The target is the anti-anti-sigma factor from Asanoa ferruginea, possibly one domain of it.

Target sequence: MAYAAGGNGRISISGDLGASSHLSIAVHRGPSTARVVAIGEVDTNSAEQLGAAVSGVLGGPPTALTIDVAGVTFLDTAGIFVLVRAHIFATDQGSTATVVNCQPPVRRVLEIAGIFLLLTDQ

Starting nanobody, with both chains numbered sequentially from their first residue: QVQLQESGGGLVQPGGSLRLSCAASGSGFSSSILGWYRQPPGKQREWVATILSNGSTSYADSVKGRFAISRDNAKNTVYLQMNDLKPEDTAVYYCNALLRKRNSWGQGTQVTVSS

Here is the predicted structure of the unmutated complex.
Amino acid sequence: MAYAAGGNGRISISGDLGASSHLSIAVHRGPSTARVVAIGEVDTNSAEQLGAAVSGVLGGPPTALTIDVAGVTFLDTAGIFVLVRAHIFATDQGSTATVVNCQPPVRRVLEIAGIFLLLTDQ
Amino acid sequence: QVQLQESGGGLVQPGGSLRLSCAASGSGFSSSILGWYRQPPGKQREWVATILSNGSTSYADSVKGRFAISRDNAKNTVYLQMNDLKPEDTAVYYCNALLRKRNSWGQGTQVTVSS
């Protein structure tokens, strides 16, 4: 949100923590698997949040990553390309990245872009 | 399976332009996600641009406004138009095709930007 007058404890690499607060990300790791749970809206202002979480998981040992979008209510072009890049990066690293639990609005967006089966098919 | 061959690299002065081509053989080109990556000297391969099967494009911040990716499905070819080239664009450029979870890579073409 806005910068607090006290100046204490607010650190932002992006410079705008408030704009991306409508997307929550949780990461759950196992030995060779991981789950990134996204809740909210993935758009130009928040897609980088999702991308960073995925990159952090895929930067290590080979991992079967699940990107759980059951809680995602909106996905725009920025979100589409983050998911595509996640898939390409995972495949190049010997990992996998599979999108699961698409709700109808998100599914429709991915189908129109022609990438639904690519991202969701194991 | 798609096989890829890049061409169009070379030596160019700063501010110049080059157009890279990547010819694909095999089936499924029109359904592929296509991209360009580059590997600068001594660095890891980095993403440059991607084009989806529906024609939508995305670019790395470092090349936005200077580079343009395009595809010609009739010729099974993906292109990278590179304008206003800078010394930091020096790299081996690789094209990539992703089809049904299969990544295919070309062998690369060298681009050198130097006076």

Structures and outcomes alike are computed: each effect reflects how a structure prediction model scores the interface, and no experiment has confirmed any of them.

## Ser58→Gly

What happens when Ser58, in CDR2 of the binder, gives up its side chain and becomes glycine?

The mutant is a far better predicted binder than the starting design, and becomes the current lead. Ser58 sits against the target's Phe81, while Gly58 only grazes it. In exchange, the binder's Trp47 now reaches Phe81, and the side chain of Asn54 hydrogen-bonds to the backbone of target Ile112. The smaller residue plausibly leaves room for Trp47 on that aromatic ring.

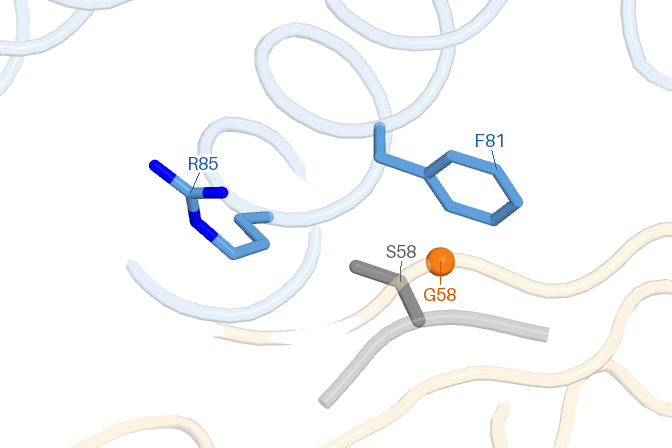
Ser58→Gly near the target's Phe81 and Arg85, with the old side chain in gray, the new residue in orange and the target in blue. Dashes in these pictures mark polar contacts in a single prediction; the text counts only contacts that most of the models share.

## Ser56→Arg + Asn103→Gly

Can CDR2 take a long, charged side chain at 56 while CDR3 loses its side chain at 103?

This mutant scores far below the current lead, which stays unchanged. In the lead, Ser56 lightly touches target Phe81, and Asn103 rests against Thr91 while its side chain hydrogen-bonds to the backbone of Ile88. The model places neither replacement with confidence. A charged arginine is probably a poor partner for the greasy ring of Phe81, but the two mutations are not separated here.

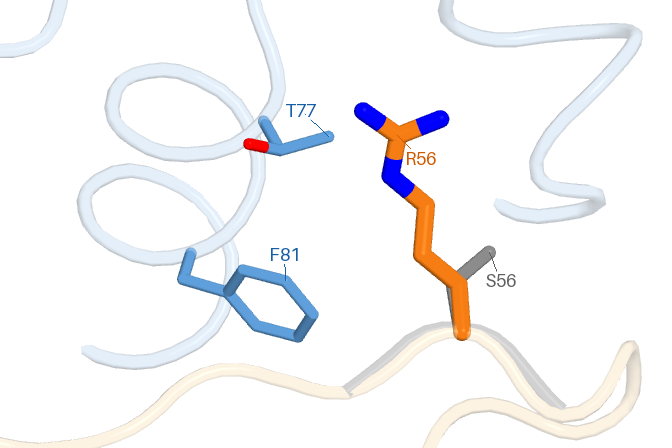
Ser56→Arg, laid onto the earlier design's pose, near the target's Thr77 and Phe81.

## Gly58→Ile + Asn103→Leu

Would two hydrophobic side chains, one in CDR2 and one in CDR3, do more than glycine and asparagine?

Affinity is expected to fall sharply, so both mutations are dropped. That is surprising from the contacts alone: Ile58 sits squarely against target Phe81, where Gly58 only brushes it, and Leu103 lies against Ile88 and Asp92. Leucine does give up Asn103's hydrogen bond to the Ile88 backbone and its contact with Thr91. Added bulk at 58 may be the problem, though this pair cannot prove it.

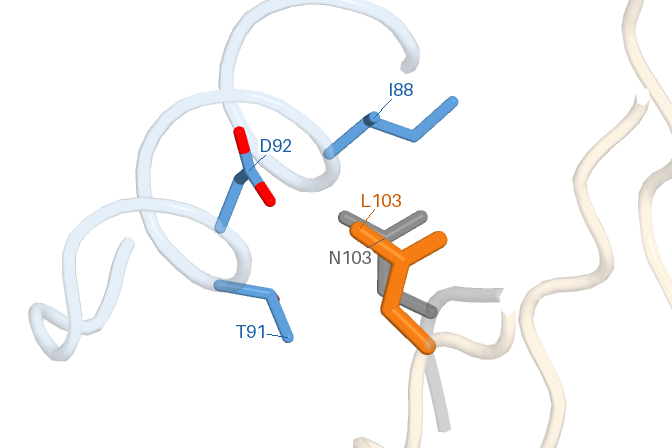
Asn103→Leu near the target's Ile88, Thr91 and Asp92.

## Leu52→Phe + Ser56→Arg

Does a larger, aromatic residue at 52 help when arginine also enters at 56, both in CDR2?

It does not: the mutant is a far poorer predicted binder, and the lead keeps Leu52 and Ser56. Leu52 rests against target Phe81, with Ser56 in light contact with the same residue. Neither new side chain has a position the model trusts. Phenylalanine may simply be too large for the space leucine fills, but arginine could equally be to blame.

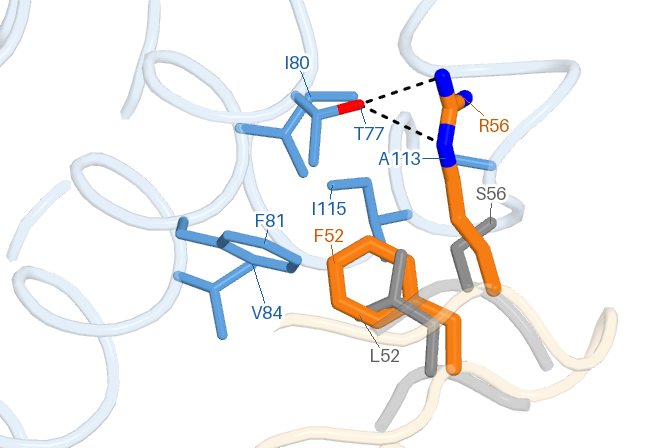
Leu52→Phe and Ser56→Arg around the target's Phe81, with Thr77, Ile80, Val84, Ala113 and Ile115 also drawn.

## Ile33→Leu

How much does the shape of a side chain matter at position 33, in CDR1, if its size and greasiness stay the same?

A great deal, it seems: this single mutation scores far below the current lead and is not kept. Ile33 sits against the target's Val84. Leu33 keeps that contact and adds Ile115 and Leu118, so the contact list does not explain the loss. Since the two residues differ mainly in where they branch, shape is the likeliest suspect.

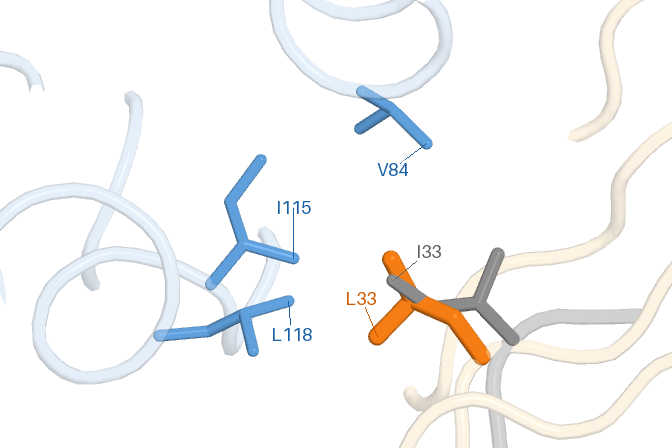
Ile33→Leu near the target's Val84, Ile115 and Leu118.

## Leu52→Phe + Asn103→Trp

What if large aromatic residues replace both Leu52 in CDR2 and Asn103 in CDR3?

The predicted affinity drops heavily, and the current lead stands. Before the change, Leu52 lies against target Phe81, while Asn103 touches Thr91 and hydrogen-bonds through its side chain to the Ile88 backbone. Afterwards, neither aromatic side chain is placed reliably. Both are much bulkier than what they replace, so crowding is a reasonable guess, at one site or at both.

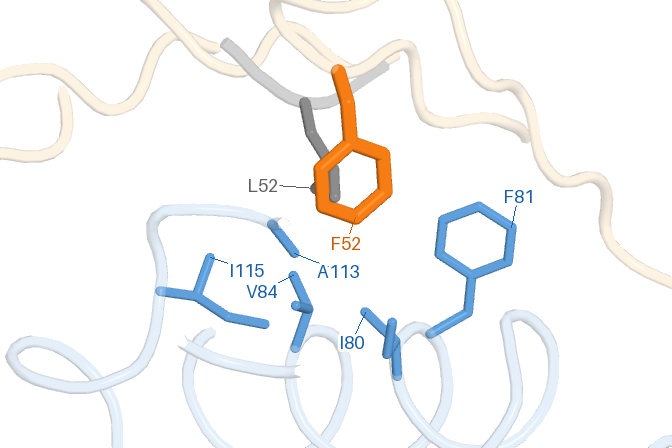
Leu52→Phe near the target's Phe81, Ile80, Val84, Ala113 and Ile115.

## Gly58→Ile + Lys101→Thr

Can threonine stand in for Lys101 in CDR3, with isoleucine at 58 in CDR2?

The mutant scores far below the lead, so glycine and lysine remain. Lys101's side chain hydrogen-bonds to the backbone of target Gln122, and Gly58 just skims Phe81. The model is unsure where either new side chain goes. Threonine is shorter than lysine and has no charge, which may cost the contact at the chain's end, but isoleucine may contribute as well.

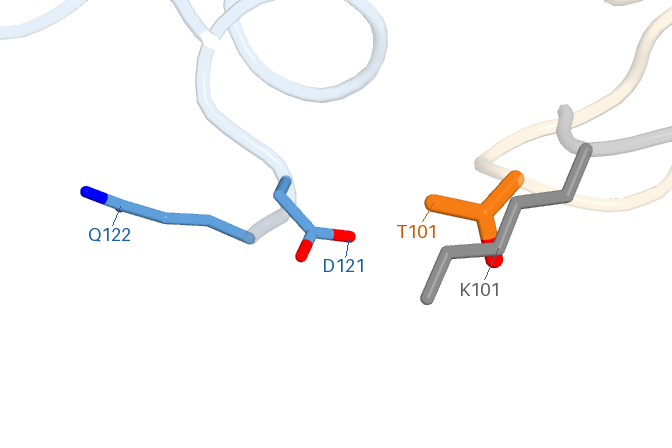
Lys101→Thr near the target's Asp121 and Gln122.

## Thr57→Val + Gly58→Leu

Does it help to make two neighbors in CDR2 more hydrophobic, given that Phe81 is close by?

No, this is a much poorer predicted binder, and neither mutation is carried forward. Thr57 and Gly58 both make only slight contact with target Phe81, and their replacements have no dependable placement. Valine is about the size of threonine, whereas leucine is far larger than glycine, so suspicion falls on position 58 without being settled.

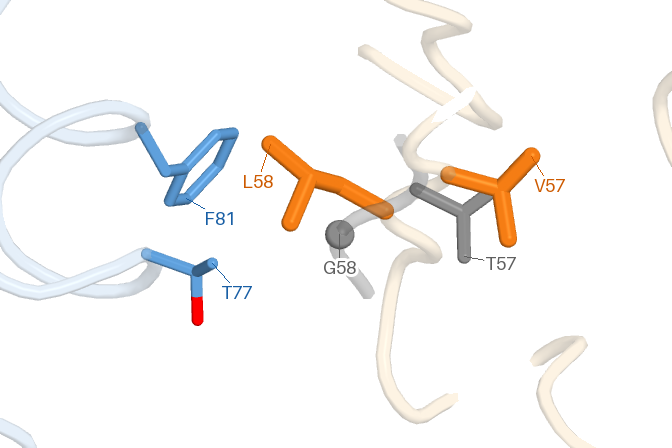
Thr57→Val and Gly58→Leu near the target's Thr77 and Phe81.

## Ile33→Met

Is a longer, more flexible hydrophobic side chain welcome at position 33 in CDR1?

The change is expected to reduce affinity greatly, and Ile33 stays. Met33 still meets target Val84 and adds Ile115, so once more extra contact does not bring a better result. Elsewhere, the binder's Asp61 now lies close to the target's Glu48. Two negative charges near each other are unfavorable, which may account for part of the loss.

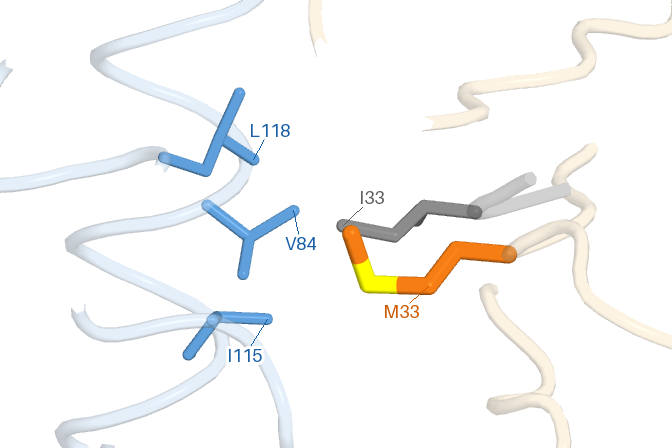
Ile33→Met near the target's Val84, Ile115 and Leu118.

## Arg100→Gly + Lys101→Arg

In CDR3, what comes of removing the side chain at 100 while exchanging one positive charge for another at 101?

This mutant scores below the current lead, plainly but less drastically than many others, and is set aside. Arg101 forms a salt bridge with target Asp121, replacing Lys101's hydrogen bond to the Gln122 backbone. Gly100 loses Arg100's light touch on His87 but still grazes Leu118. Asn54 and Asn103 also lose their hydrogen bonds to the backbones of Ile112 and Ile88, and Asn103 leaves Thr91. Those losses may outweigh the new salt bridge.

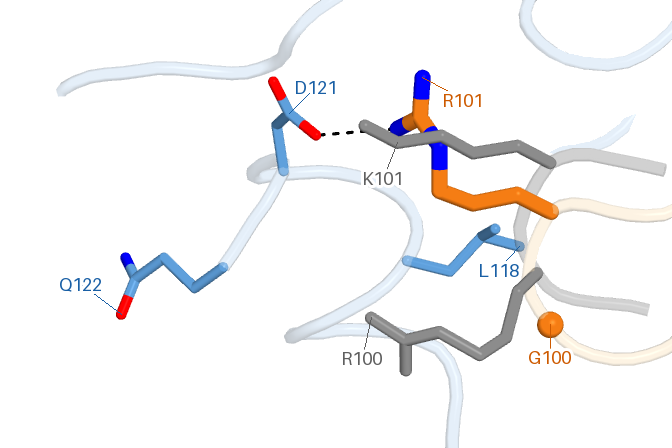
Arg100→Gly and Lys101→Arg near the target's Leu118, Asp121 and Gln122.

## Leu98→Val + Lys101→Leu

Can CDR3 manage with a shorter hydrophobic residue at 98 and an uncharged one at 101?

Predicted affinity is far lower, and the lead keeps both original residues. Leu98 nestles against target His87, Ile88 and Leu118; Val98 no longer reaches His87. Leu101 skims Leu117 and Leu118 but cannot replace lysine's hydrogen bond to the Gln122 backbone. Losing a polar, charged group at 101 is a plausible cause, though the smaller residue at 98 may matter too.

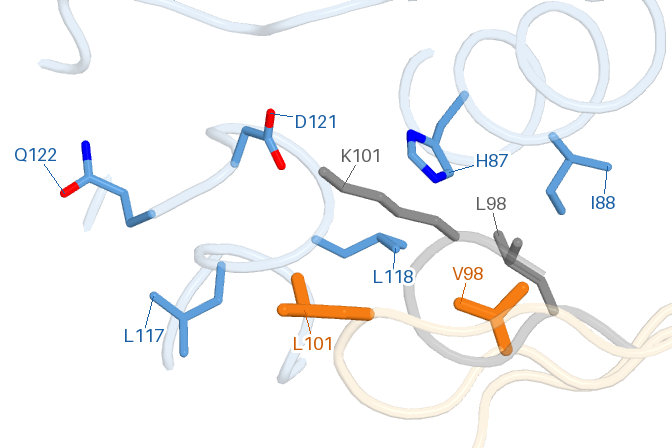
Leu98→Val and Lys101→Leu near the target's His87, Ile88, Leu117, Leu118, Asp121 and Gln122.

## Ser56→Thr + Asn96→Gln

What do two modest enlargements do, one at 56 in CDR2 and the other at 96 in CDR3?

Together they make a better predicted binder, and both enter the current lead. Thr56 now rests against target Phe81, which Ser56 merely brushed. Gln96 touches Ile88 as lightly as Asn96 did, and Asn103 loses its hydrogen bond to the Ile88 backbone. Threonine's extra methyl group may favor Phe81, but the share owed to each mutation is unknown.

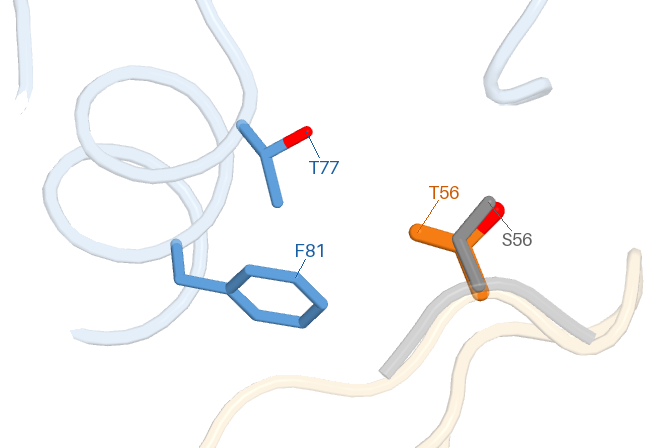
Ser56→Thr near the target's Thr77 and Phe81.

## Gly58→Asn + Leu98→Ile

Does a polar residue at 58 fare differently from the hydrophobic ones, when Leu98 also becomes isoleucine?

The mutant falls far below the current lead, and neither mutation is adopted. Asn58 sits against target Phe81, and Ile33 gains Ile115 and Leu118. On the other side, Ile98 gives up His87, and the binder's Trp105 loses its contact with Asp92. Any side chain at 58 may take up too much space, but the change at 98 clouds the reading.

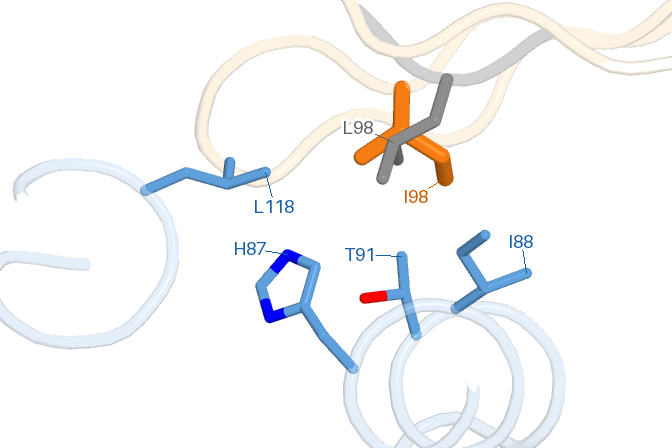
Leu98→Ile near the target's His87, Ile88, Thr91 and Leu118.

## Thr56→Leu + Lys101→Arg

What if position 56 turns fully hydrophobic while arginine replaces lysine at 101?

The pair is expected to enhance affinity, and both mutations join the current lead. Leu56 stays against target Phe81. Arg101 keeps the salt bridge that Lys101 has with Asp121, while its side chain adds hydrogen bonds to the backbones of Leu117 and Leu118 and contact with Leu118. The binder's Arg45 also gains a salt bridge with Asp92. Arginine's larger polar group may explain the extra bonds, but leucine's share cannot be separated.

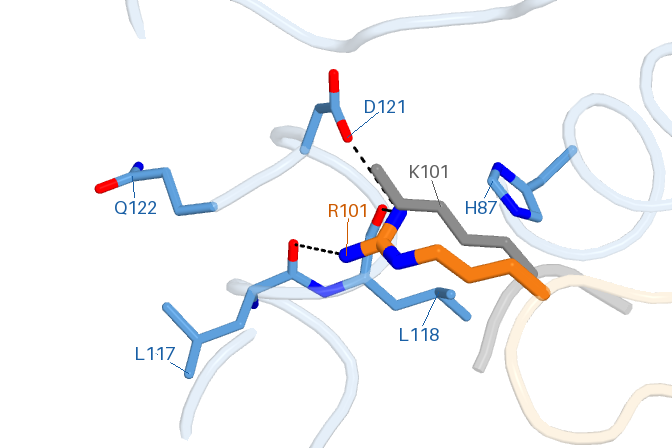
Lys101→Arg near the target's His87, Leu117, Leu118, Asp121 and Gln122.

## Leu56→Met

Is leucine special at position 56, or will another hydrophobic residue of similar size do?

Methionine scores about level with leucine, so the lead stays as it is, with Leu56. Met56 touches Ile80 and Ala113 on the target as well as Phe81, yet the wider contact brings no predicted gain. The similar size and hydrophobic character of the two probably make them interchangeable here.

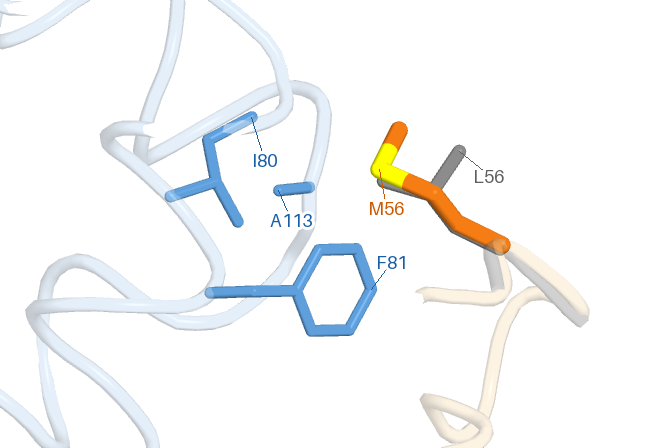
Leu56→Met near the target's Ile80, Phe81 and Ala113.

## Asn103→Tyr

With nothing else changed, can position 103 in CDR3 hold a large aromatic residue?

Apparently not: predicted affinity falls steeply, and Asn103 remains. Tyr103 lies firmly against target Thr91 and Asp92, where asparagine only grazes them and Ile88. Around it, however, Arg45 loses its salt bridge with Asp92, Arg101 its hydrogen bond to the Leu117 backbone, and Trp105 its contact with Asp92. The bulky ring may be disturbing its neighbors.

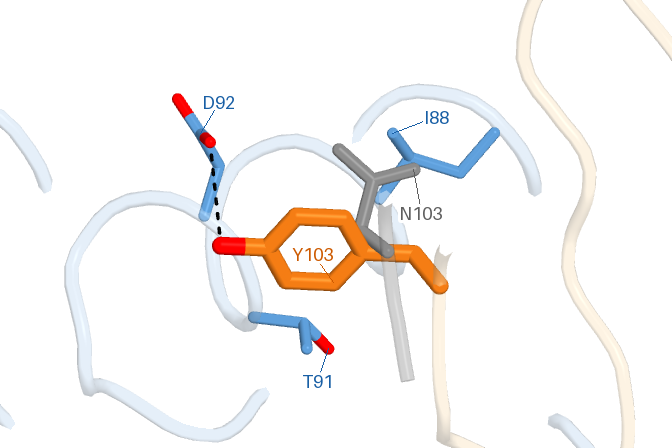
Asn103→Tyr near the target's Ile88, Thr91 and Asp92.

## Leu98→Ile + Arg101→Asn

Can a short, neutral residue replace Arg101 while Leu98 becomes isoleucine, both in CDR3?

This is a far poorer predicted binder, and the lead is unchanged. Asn101 just touches Leu118 and Asp121, losing arginine's salt bridge and its hydrogen bonds to the target backbone. Ile98 meets Ile88 as well as Leu118, while Ile33 lets go of Val84. Asparagine has no charge to pair with Asp121, a likely though not isolated cause.

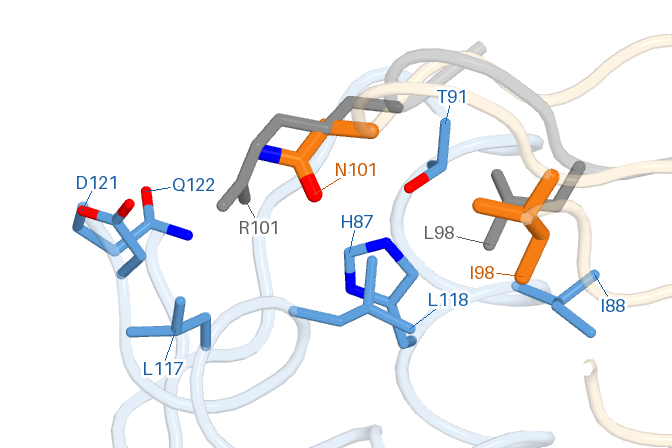
Leu98→Ile and Arg101→Asn near the target's His87, Ile88, Thr91, Leu117, Leu118, Asp121 and Gln122.

## Ile33→Val + Leu52→Val

Do slightly smaller hydrophobic residues serve at 33 in CDR1 and 52 in CDR2?

The double mutant scores far below the lead, which retains Ile33 and Leu52. Val33 has only faint contact with target Val84, Ile115 and Leu118. Val52 still rests against Phe81 and adds Ile115, and Leu56 gains Ile80. Valine may be too small to fill one or both places, but which one matters more remains open.

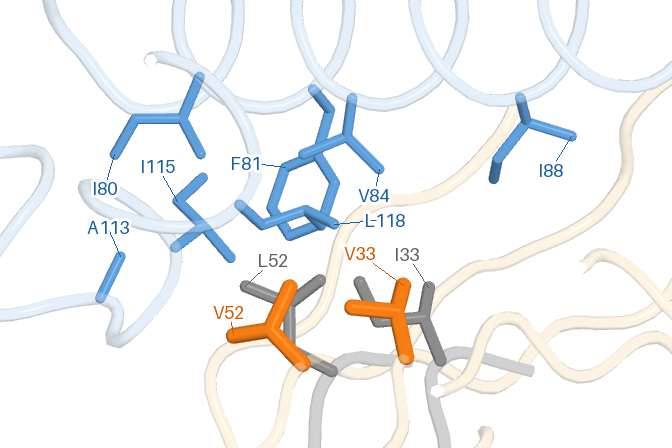
Ile33→Val and Leu52→Val near the target's Ile80, Phe81, Val84, Ile88, Ala113, Ile115 and Leu118.

## Leu56→Thr + Gly58→Asn

What follows if threonine returns to 56 and asparagine enters at 58, both in CDR2?

Affinity is expected to drop sharply, and neither mutation is kept. Thr56 and Asn58 both sit against target Phe81, yet the binder's Trp47 loses its own contact there. Asparagine's added size may push Trp47 away from the ring, although the change at 56 could also play a part.

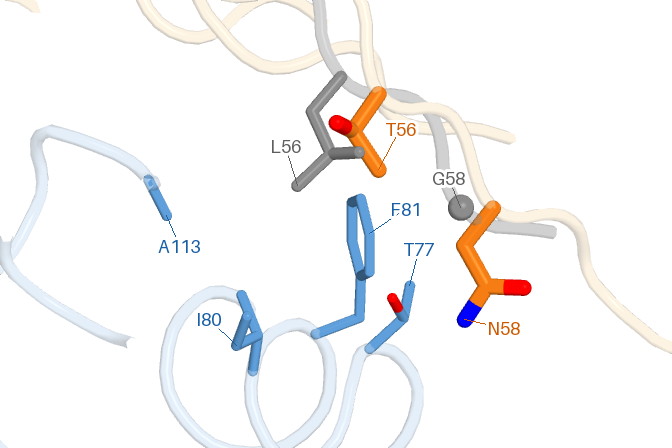
Leu56→Thr and Gly58→Asn near the target's Thr77, Ile80, Phe81 and Ala113.

The overall best design therefore carries Ser56→Leu, Ser58→Gly, Asn96→Gln and Lys101→Arg, and scores far above the starting nanobody: QVQLQESGGGLVQPGGSLRLSCAASGSGFSSSILGWYRQPPGKQREWVATILSNGLTGYADSVKGRFAISRDNAKNTVYLQMNDLKPEDTAVYYCQALLRRRNSWGQGTQVTVSS

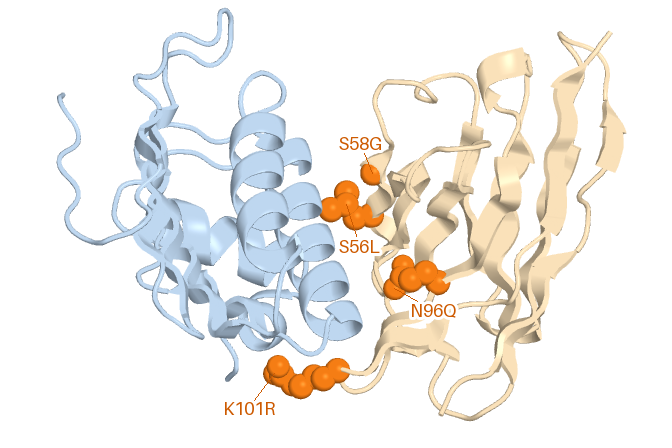
The whole final complex, with the target in pale blue, the binder in pale orange and the side chains that differ from the start as orange spheres.

## What this target wants from a binder

The predictions favor a hydrophobic CDR2 gathered around the target's Phe81. Thr50, Leu52 and Leu56 rest there with Trp47. Position 56 suits leucine or methionine about equally; arginine appears only in mutants that do badly. Position 58 favors glycine: removing serine's side chain helps on its own, and every larger residue tried there loses, though always alongside another mutation.

Ile33 faces Val84 and looks demanding, since leucine and methionine each fail alone. Leu52 and Leu98 also seem best left as they are, but their replacements are never tested singly.

At 101, a long, positively charged side chain is favored, able to pair with Asp121 and bond to the nearby backbone. Arginine sits in the best design but also in one poorer mutant, so its benefit depends on its surroundings or partners. Arg45 and Trp105 add contacts with Asp92. Asn103 is best kept: tyrosine fails there alone, and glycine, leucine and tryptophan fail in company. Gln96 touches Ile88, but its own value is unproven.

What to avoid is bulk at 58 and 103, charge beside Phe81, and short or neutral residues at 101. More contact alone is not a reliable guide, as several mutants gain it and still score worse.